Refining a nanobody against an Arcobacter thioredoxin-like protein

The target is a thioredoxin-like fold domain-containing protein from Arcobacter arenosus, possibly a single domain of it: MGKIVFLIFMLSSFLISSEIKELKTFDDIKEDKKNFLMFSTDYCPWCAKQKRVLEEIDIIRDDLYMFYVNDSSDIFKKLLKKYSFSIKYFPTSYVIEKSDGELIILYEFQGYQKKENILKVLNDEDSF

The starting nanobody is: QVQLQESGGGLVQAGGSLRLSCAASGRTDIIDAMGWFRQAPGKEREFVTAIFLRSGSTNYADSVKGRFTISRDNAKNTAYLQMNSLKPEDTAVYYCAGIEIREDPPPWMRHYWGQGTQVTVSS

Backbone model:
């Protein structure tokens, strides 16, 4: 009886998943919704934890596109060259808007942020 | 400000060995760990190994376990990577990193990178 319940639970977990994607190009940033960018680096436990929080948020809302941006990528370098992202440590995350091919930075999260704090900011009309 | 200088790279036959060194200078008091990363042509940079300087605790990527060993000499602010049983797929530029970790809210981490040293493993 307990083994059968455990197996059903494990199978249900496999059926429910969300994964945020790595930002590869500037065109991945779309204009029809706001975008959430998590700047990350290799071997970063806080970045991994932040990614899992963002995946939980992505399951319960559809009003943002969510990406991570690895600091070794060309797009990371291009974004920092053109825009005012201030990336001193990881994770550092931004809510952005793309309008007429240009980015507008709306909000900055320094370091790892708990789900509740991210949702508080996203739900508050005065944040943006 | 932390500076890192790698040495010990070169050309070696498959099955051979190399030892890399990474000397840290400047504000070395802020580094909690030292590590090695590598980037092969056309591939993304990947984690190889790291050592926490105070505890001596180590982590290894699965692809190098049993073949590579990281160590440190805290008096010299230097980390070493002993690479044994080298394979052609180990060919890459190897980067040393100093790793700064803060756990107080908000938690974060930061790398300080060396310039890299080439390791080439011929078949």
């Amino acid at each position: 009886m307990g083994k059968i319940v455990f197996l059903i639970f494990m199978l249900s977990s496999f059926l429910i998943s969300s994964e945020i994607k790595e930002l590869k190009t500037f065109d991945d940033i779309k204009e029809d919704k706001k975008n959430f960018l998590m700047f990350s680096t290799d071997y970063c436990p806080w970045c991994a934890k932040q990614k899992r929080v963002l995946e939980e948020i992505d399951i319960i809302r559809d009003d943002l596109y969510m990406f991570y941006v690895n600091d070794s990528s060309d797009i990371f370098k291009k974004l920092l060259k053109k825009y005012s992202f201030s990336i001193k440590y990881f994770p550092t995350s931004y809510v952005i808007e793309k309008s007429d091919g240009e980015l507008i930075i709306l909000y900055e999260f320094q370091g790892y942020q708990k789900k509740e704090n991210i949702l508080k900011v996203l739900n508050d009309e005065d944040s943006f | 400000q932390v500076q890192l200088q790698e040495s010990g790279g070169g050309l070696v036959q498959a099955g051979g060995s190399l030892r890399l060194s990474c000397a840290a200078s400047g504000r070395t008091d802020i580094i909690d760990a030292m590590g090695w990363f590598r980037q092969a042509p056309g591939k993304e940079r990947e984690f190889v190994t790291a050592i926490f300087l105070r505890s001596g605790s180590t982590n290894y990527a699965d692809s190098v376990k049993g073949r590579f060993t990281i160590s440190r000499d805290n008096a010299k602010n230097t980390a070493y990577l002993q690479m044994n049983s080298l394979k052609p797929e180990d060919t890459a530029v190897y980067y040393c990193a100093g790793i700064e970790i803060r756990e107080d809210p908000p938690p974060w981490m930061r790398h300080y990178w060396g310039q890299g040293t080439q390791v080439t493993v011929s078949s």

Numbering is sequential along each chain and follows no antibody scheme. All structures and outcomes here are a model's predictions, plausible but not confirmed by experiment.

The site is mostly loops. The target's Thr41, Asp42, Tyr43 and Cys44 lead into a helix carrying Trp46, with Lys88 to Phe90 and Gln110 to Tyr112 alongside. The nanobody's CDR3 loop reaches all these stretches. Its framework and CDR2 help surround the target's Tyr43, and the framework also meets the target's Asp71 and Ser72.

The first design, Arg102→Phe + Pro107→Ala in CDR3, ranks lower than the start, which stays the best design so far. Position 102 only grazes the target's Trp46 with either side chain. Alanine keeps proline's packing on Trp46 and backbone hydrogen bond with the target's Tyr112, but no longer packs on Tyr112, perhaps because a methyl group is too short.

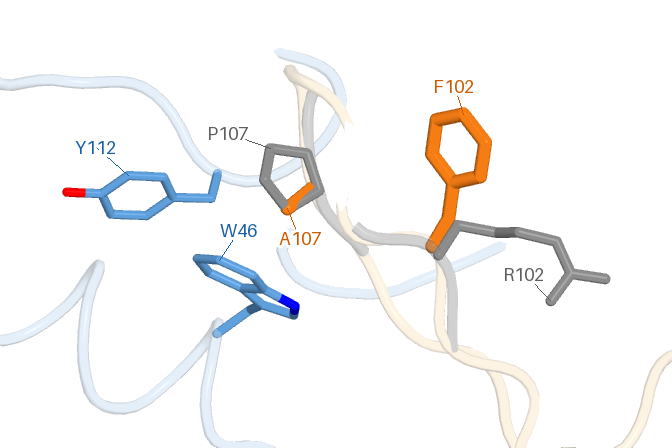
Pro107→Ala and Arg102→Phe near the target's Trp46 and Tyr112, with old side chains gray, new ones orange and target residues blue. Here and below, any dashes link polar atoms that lie close in one sampled model; the text goes by what most predictions agree on, which may be fewer bonds.

Met109→Phe + His111→Thr, also in CDR3, is predicted to be strongly deleterious and is dropped. Met109 lay against the target's Tyr43 and Cys44, while His111 packed on its Thr41 and hydrogen-bonded to its Asp42 backbone. The model now cannot place the nanobody reliably. A rigid ring may not fit where flexible methionine did, or threonine may fall short.

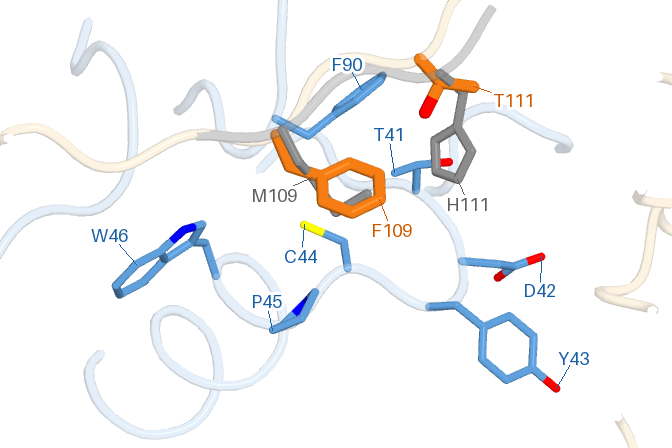
Met109→Phe and His111→Thr with the target's Thr41 to Trp46 and Phe90.

With Ile101→Arg + Pro107→His, the nanobody comes out far behind in the prediction, so the start stands. Ile101 only brushed the target's Trp46, whereas Pro107 rested on both Trp46 and Tyr112. No trustworthy binding arrangement emerges, leaving no new contacts to show which replacement is at fault.

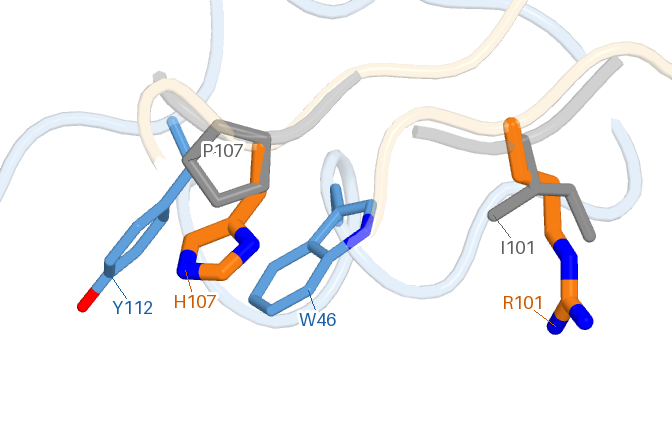
Pro107→His and Ile101→Arg beside the target's Trp46 and Tyr112.

Pro107→Arg + His111→Lys is predicted to boost binding and becomes the best design so far. Arg107 retains proline's contacts with the target's Trp46 and Tyr112; arginine's long stem and flat tip can both lie against aromatic rings. Lys111 keeps the bond to the target's Asp42 backbone, and adds a hydrogen bond to its Thr41 and a salt bridge with Asp42. These polar contacts may outweigh the packing that the nanobody's Pro106 loses on the target's Gln110 and Gly111, though neither replacement is tested alone.

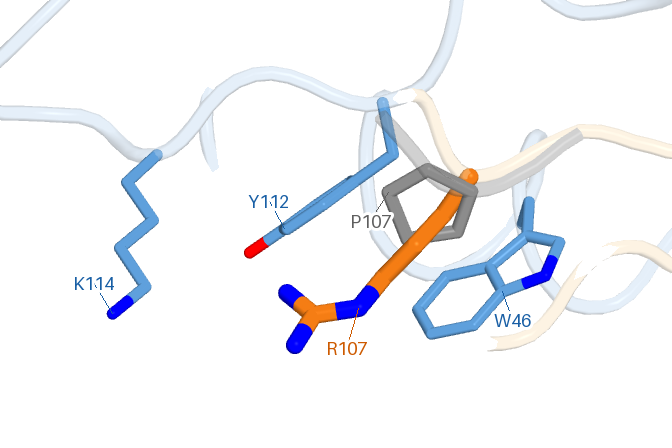
Pro107→Arg with the target's Trp46, Tyr112 and Lys114.

In CDR2, Phe52→Glu + Leu53→Trp ranks higher and is carried forward. Phe52 skimmed the target's Tyr43, and neither new residue touches the target consistently. Elsewhere, the nanobody's Arg110 regains a hydrogen bond to the target's Lys88 backbone, while its Arg45 and Lys111 lose their salt bridges with the target's Asp42. The contacts do not explain the gain.

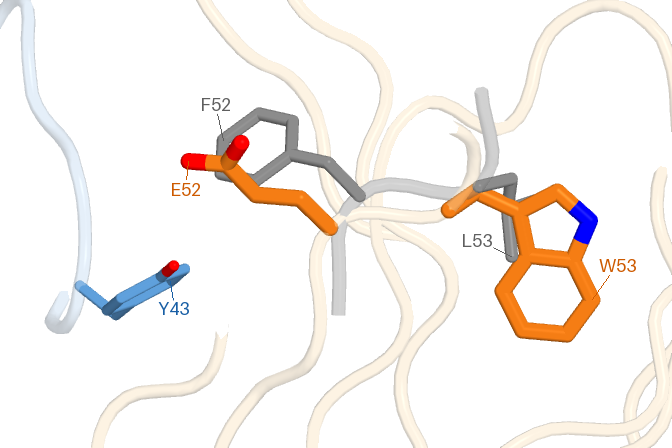
Phe52→Glu and Leu53→Trp with the target's Tyr43.

Arg107→Met + Lys111→Arg is less likely to bind, by the model, than the best design so far, and is set aside. Methionine reproduces the contacts with the target's Trp46 and Tyr112 but carries no charge. Arg111 bonds to the backbone of the target's Asp42 and Tyr43 yet gives up lysine's bond to Thr41, so positive charge alone may not suffice there.

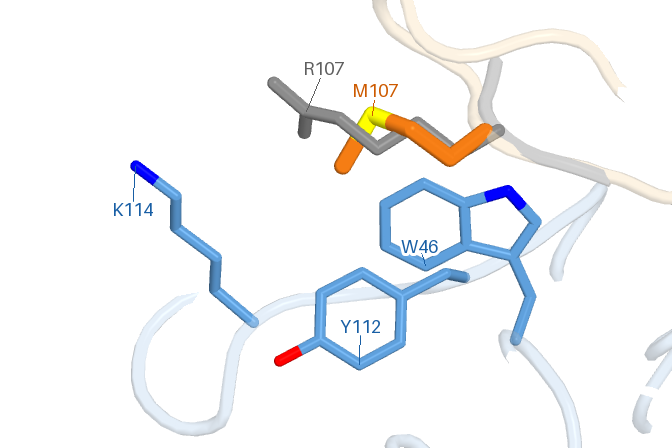
Arg107→Met near the target's Trp46, Tyr112 and Lys114.

Arg102→Pro + Arg107→Leu ranks much lower and is discarded. In the best design so far, the backbone of Arg102 hydrogen-bonds to the target's Trp46. Proline, which restricts the backbone and lacks an amide hydrogen, loses that bond, and the nanobody's Arg110 lets go of the target's Lys88. Leu107 keeps arginine's contacts, so a distorted loop is one possible explanation.

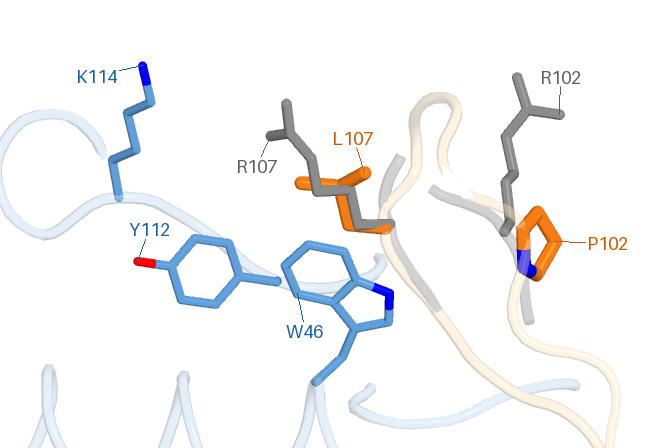
Arg107→Leu and Arg102→Pro with the target's Trp46, Tyr112 and Lys114.

The model predicts that Arg102→Asn + Trp108→Phe diminishes binding, and neither replacement is kept. Asn102 preserves the backbone bond to the target's Trp46, and Phe108 packs on the target's Tyr89 as tryptophan did. The smaller ring may cover less surface, but the contacts show no clear loss.

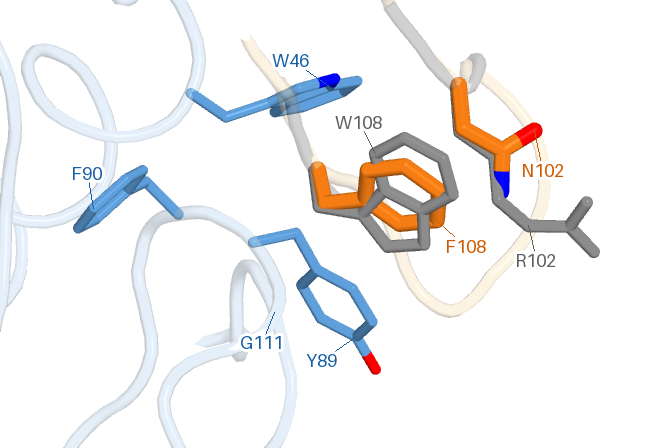
Trp108→Phe and Arg102→Asn among the target's Trp46, Tyr89, Phe90 and Gly111.

Trp108→Tyr + Met109→Tyr falls far behind in the prediction and goes no further. Tyr108 still meets the target's Tyr89. Tyr109 keeps methionine's packing on the target's Thr41 and Cys44, adds Tyr43 and Pro45, and hydrogen-bonds to the Tyr43 backbone. However, the nanobody's Ile99 leaves the target's Tyr43, and its Arg110 loses the bond to Lys88. A bulky ring may gain contacts by displacing its neighbours.

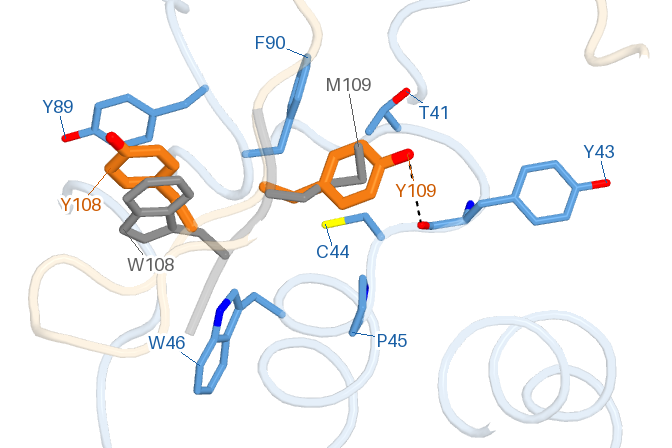
Met109→Tyr and Trp108→Tyr, with the old binder laid onto the new pose, near the target's Thr41, Tyr43 to Trp46, Tyr89 and Phe90.

Asn59→Ser + Asp104→Glu is predicted to be beneficial, making this the best design so far. In CDR2, Asn59 packed on the target's Tyr43, which the smaller serine hardly reaches. Position 104 in CDR3 has no lasting target contact with either acid. Nothing in these contacts accounts for the improvement.

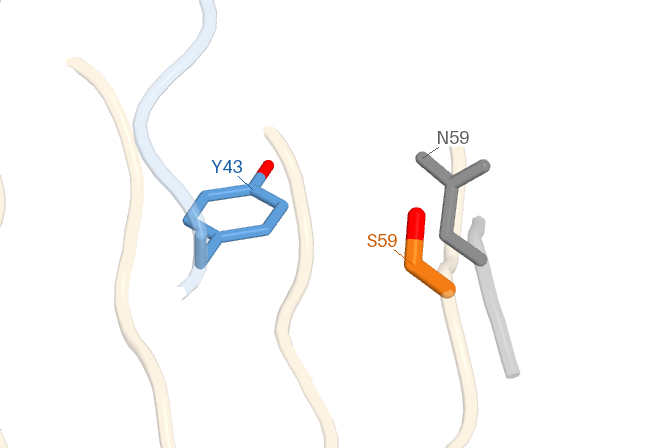
Asn59→Ser beside the target's Tyr43.

Ser59→Arg + Ile101→Val comes out behind in the prediction, so serine and isoleucine stay. Arg59 loses even the faint contact with the target's Tyr43, while valine, like isoleucine, only brushes the target's Trp46. Such marginal changes leave the cause unclear.

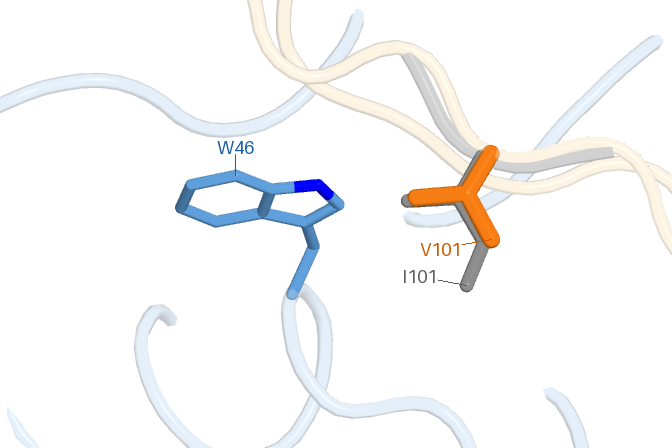
Ile101→Val next to the target's Trp46.

Arg107→Tyr + Met109→Leu is predicted to be neutral, and the best design so far is retained. Tyr107 maintains the contacts with the target's Trp46 and Tyr112. Leu109 keeps methionine's packing on the target's Cys44 and backbone bond with Phe90, but loses Thr41, on which the nanobody's Lys111 now packs. An aromatic at 107 and an aliphatic at 109 seem acceptable, at least together.

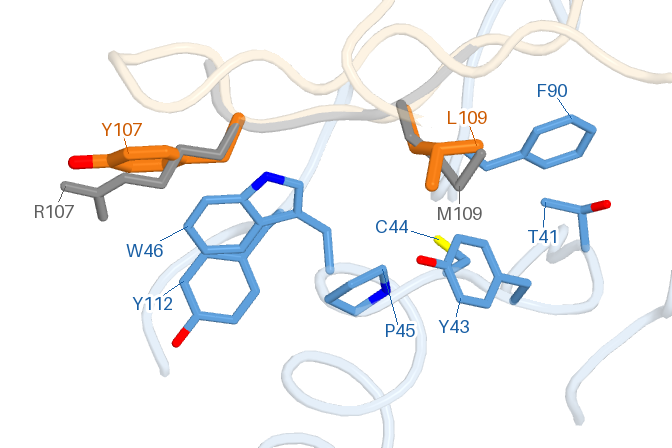
Met109→Leu and Arg107→Tyr with the target's Thr41, Tyr43 to Trp46, Phe90 and Tyr112.

Ala33→Val + Arg107→Leu ranks lower and is not adopted. Position 33, in CDR1, scarcely touches the target's Tyr43 before or after, and leucine again matches arginine's contacts with the target's Trp46 and Tyr112. The contacts offer no explanation. The drop is smaller than when Leu107 accompanied Pro102, hinting that proline added to that earlier loss.

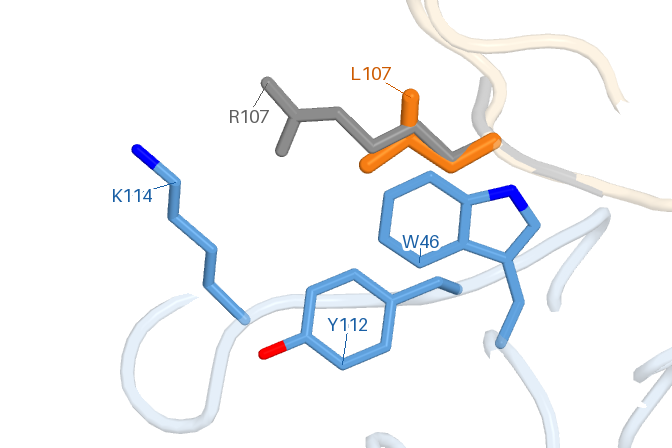
Arg107→Leu alongside the target's Trp46, Tyr112 and Lys114.

By the model, Arg107→Pro + Met109→Gln makes binding less likely, and both replacements are dropped. With proline back, the nanobody's Pro106 again packs on the target's Gln110 and Gly111, but its Arg102 loses the backbone bond to Trp46. Gln109 stays against the target's Cys44 and trades packing on Thr41 for a hydrogen bond to the Tyr43 backbone. That bond may not repay the cost of taking a polar amide out of water.

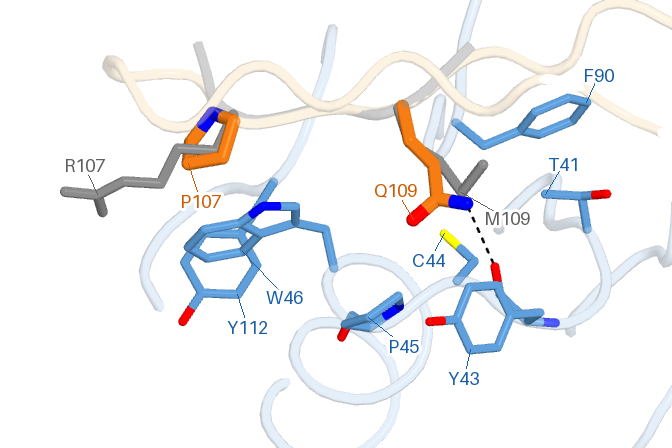
Met109→Gln and Arg107→Pro near the target's Thr41, Tyr43 to Trp46, Phe90 and Tyr112.

Trp108→Tyr + Lys111→His is predicted to diminish binding sharply and is rejected. Tyr108 still packs on the target's Tyr89, but His111 merely rests on the target's Thr41, without lysine's hydrogen bonds to Thr41 and the Asp42 backbone. Those lost bonds may matter, although tyrosine is also suspect, since both designs carrying Tyr108 fare much worse.

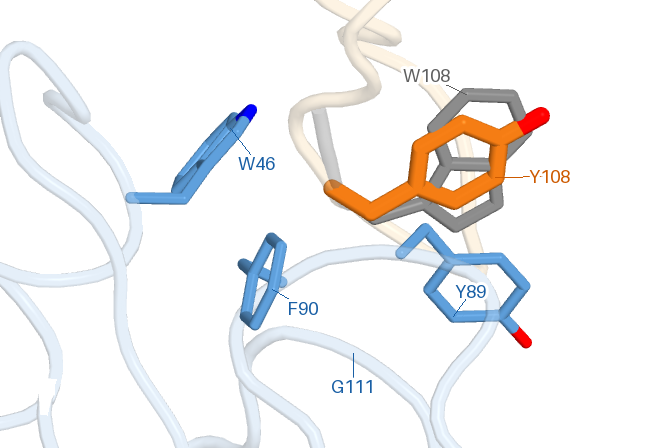
Trp108→Tyr with the target's Trp46, Tyr89, Phe90 and Gly111.

Arg102→Leu + Trp108→Met ranks below the best design so far and is left behind. Leu102 keeps the backbone bond to the target's Trp46 and adds packing on Tyr89, while Met108 touches the target's Gly111 as well as Tyr89. Meanwhile, the nanobody's Glu44 leaves the target's Ser72 and Ser73, and its Arg110 releases Lys88. The nanobody may sit differently without the broad tryptophan ring.

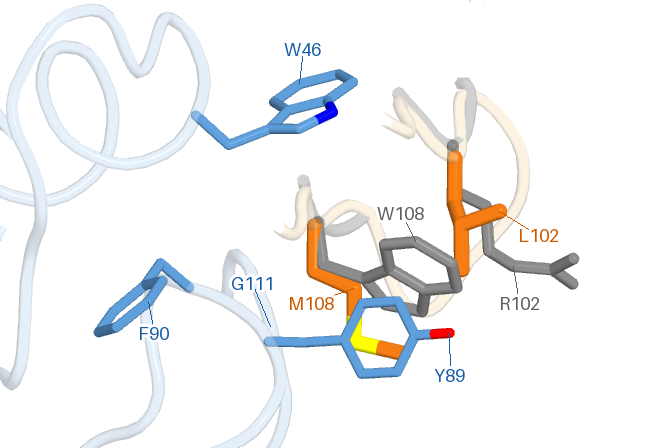
Trp108→Met and Arg102→Leu among the target's Trp46, Tyr89, Phe90 and Gly111.

The overall best design carries Phe52→Glu + Leu53→Trp + Asn59→Ser + Asp104→Glu + Pro107→Arg + His111→Lys. It ranks far higher than the start, with a confidently predicted interface: QVQLQESGGGLVQAGGSLRLSCAASGRTDIIDAMGWFRQAPGKEREFVTAIEWRSGSTSYADSVKGRFTISRDNAKNTAYLQMNSLKPEDTAVYYCAGIEIREEPPRWMRKYWGQGTQVTVSS

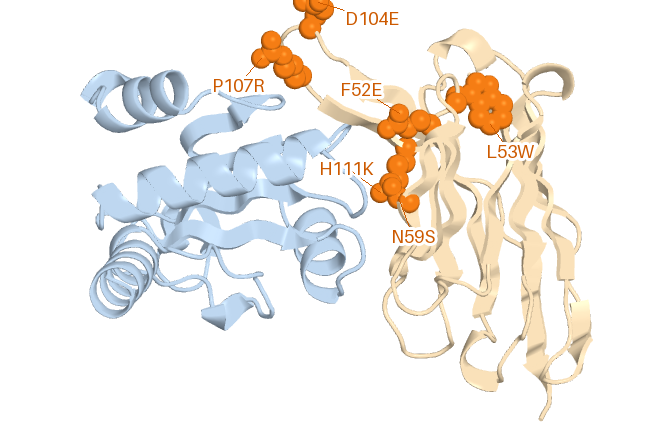
The whole final complex, with the target pale blue, the binder pale orange and the side chains that differ from the start as orange spheres.

The predictions favor an interface carried by the nanobody's positions 107 to 111, though paired replacements make each preference an inference. Position 107 needs to pack on the target's Trp46 and Tyr112, as arginine does and tyrosine also can. Position 108 favors tryptophan against the target's Tyr89, and 109 a nonpolar, nonaromatic chain, methionine or perhaps leucine, against its Cys44. Arg110 bonds to the target's Lys88 backbone, and 111 favors lysine reaching its Thr41 and Asp42.

Around this core, the predictions favor keeping the nanobody's Arg102 by the target's Trp46, its Phe47, Ala50 and Ile99 around the target's Tyr43, and its Arg45 paired with the target's Asp71. The replacements at 52, 53, 59 and 104 accompany predicted gains without an evident contact to explain them. The model argues against aromatic rings at 109, smaller residues at 108, proline at 102, and alanine, histidine or leucine at 107. Extra contacts alone are a poor guide, especially when they come at the expense of those already holding the loop.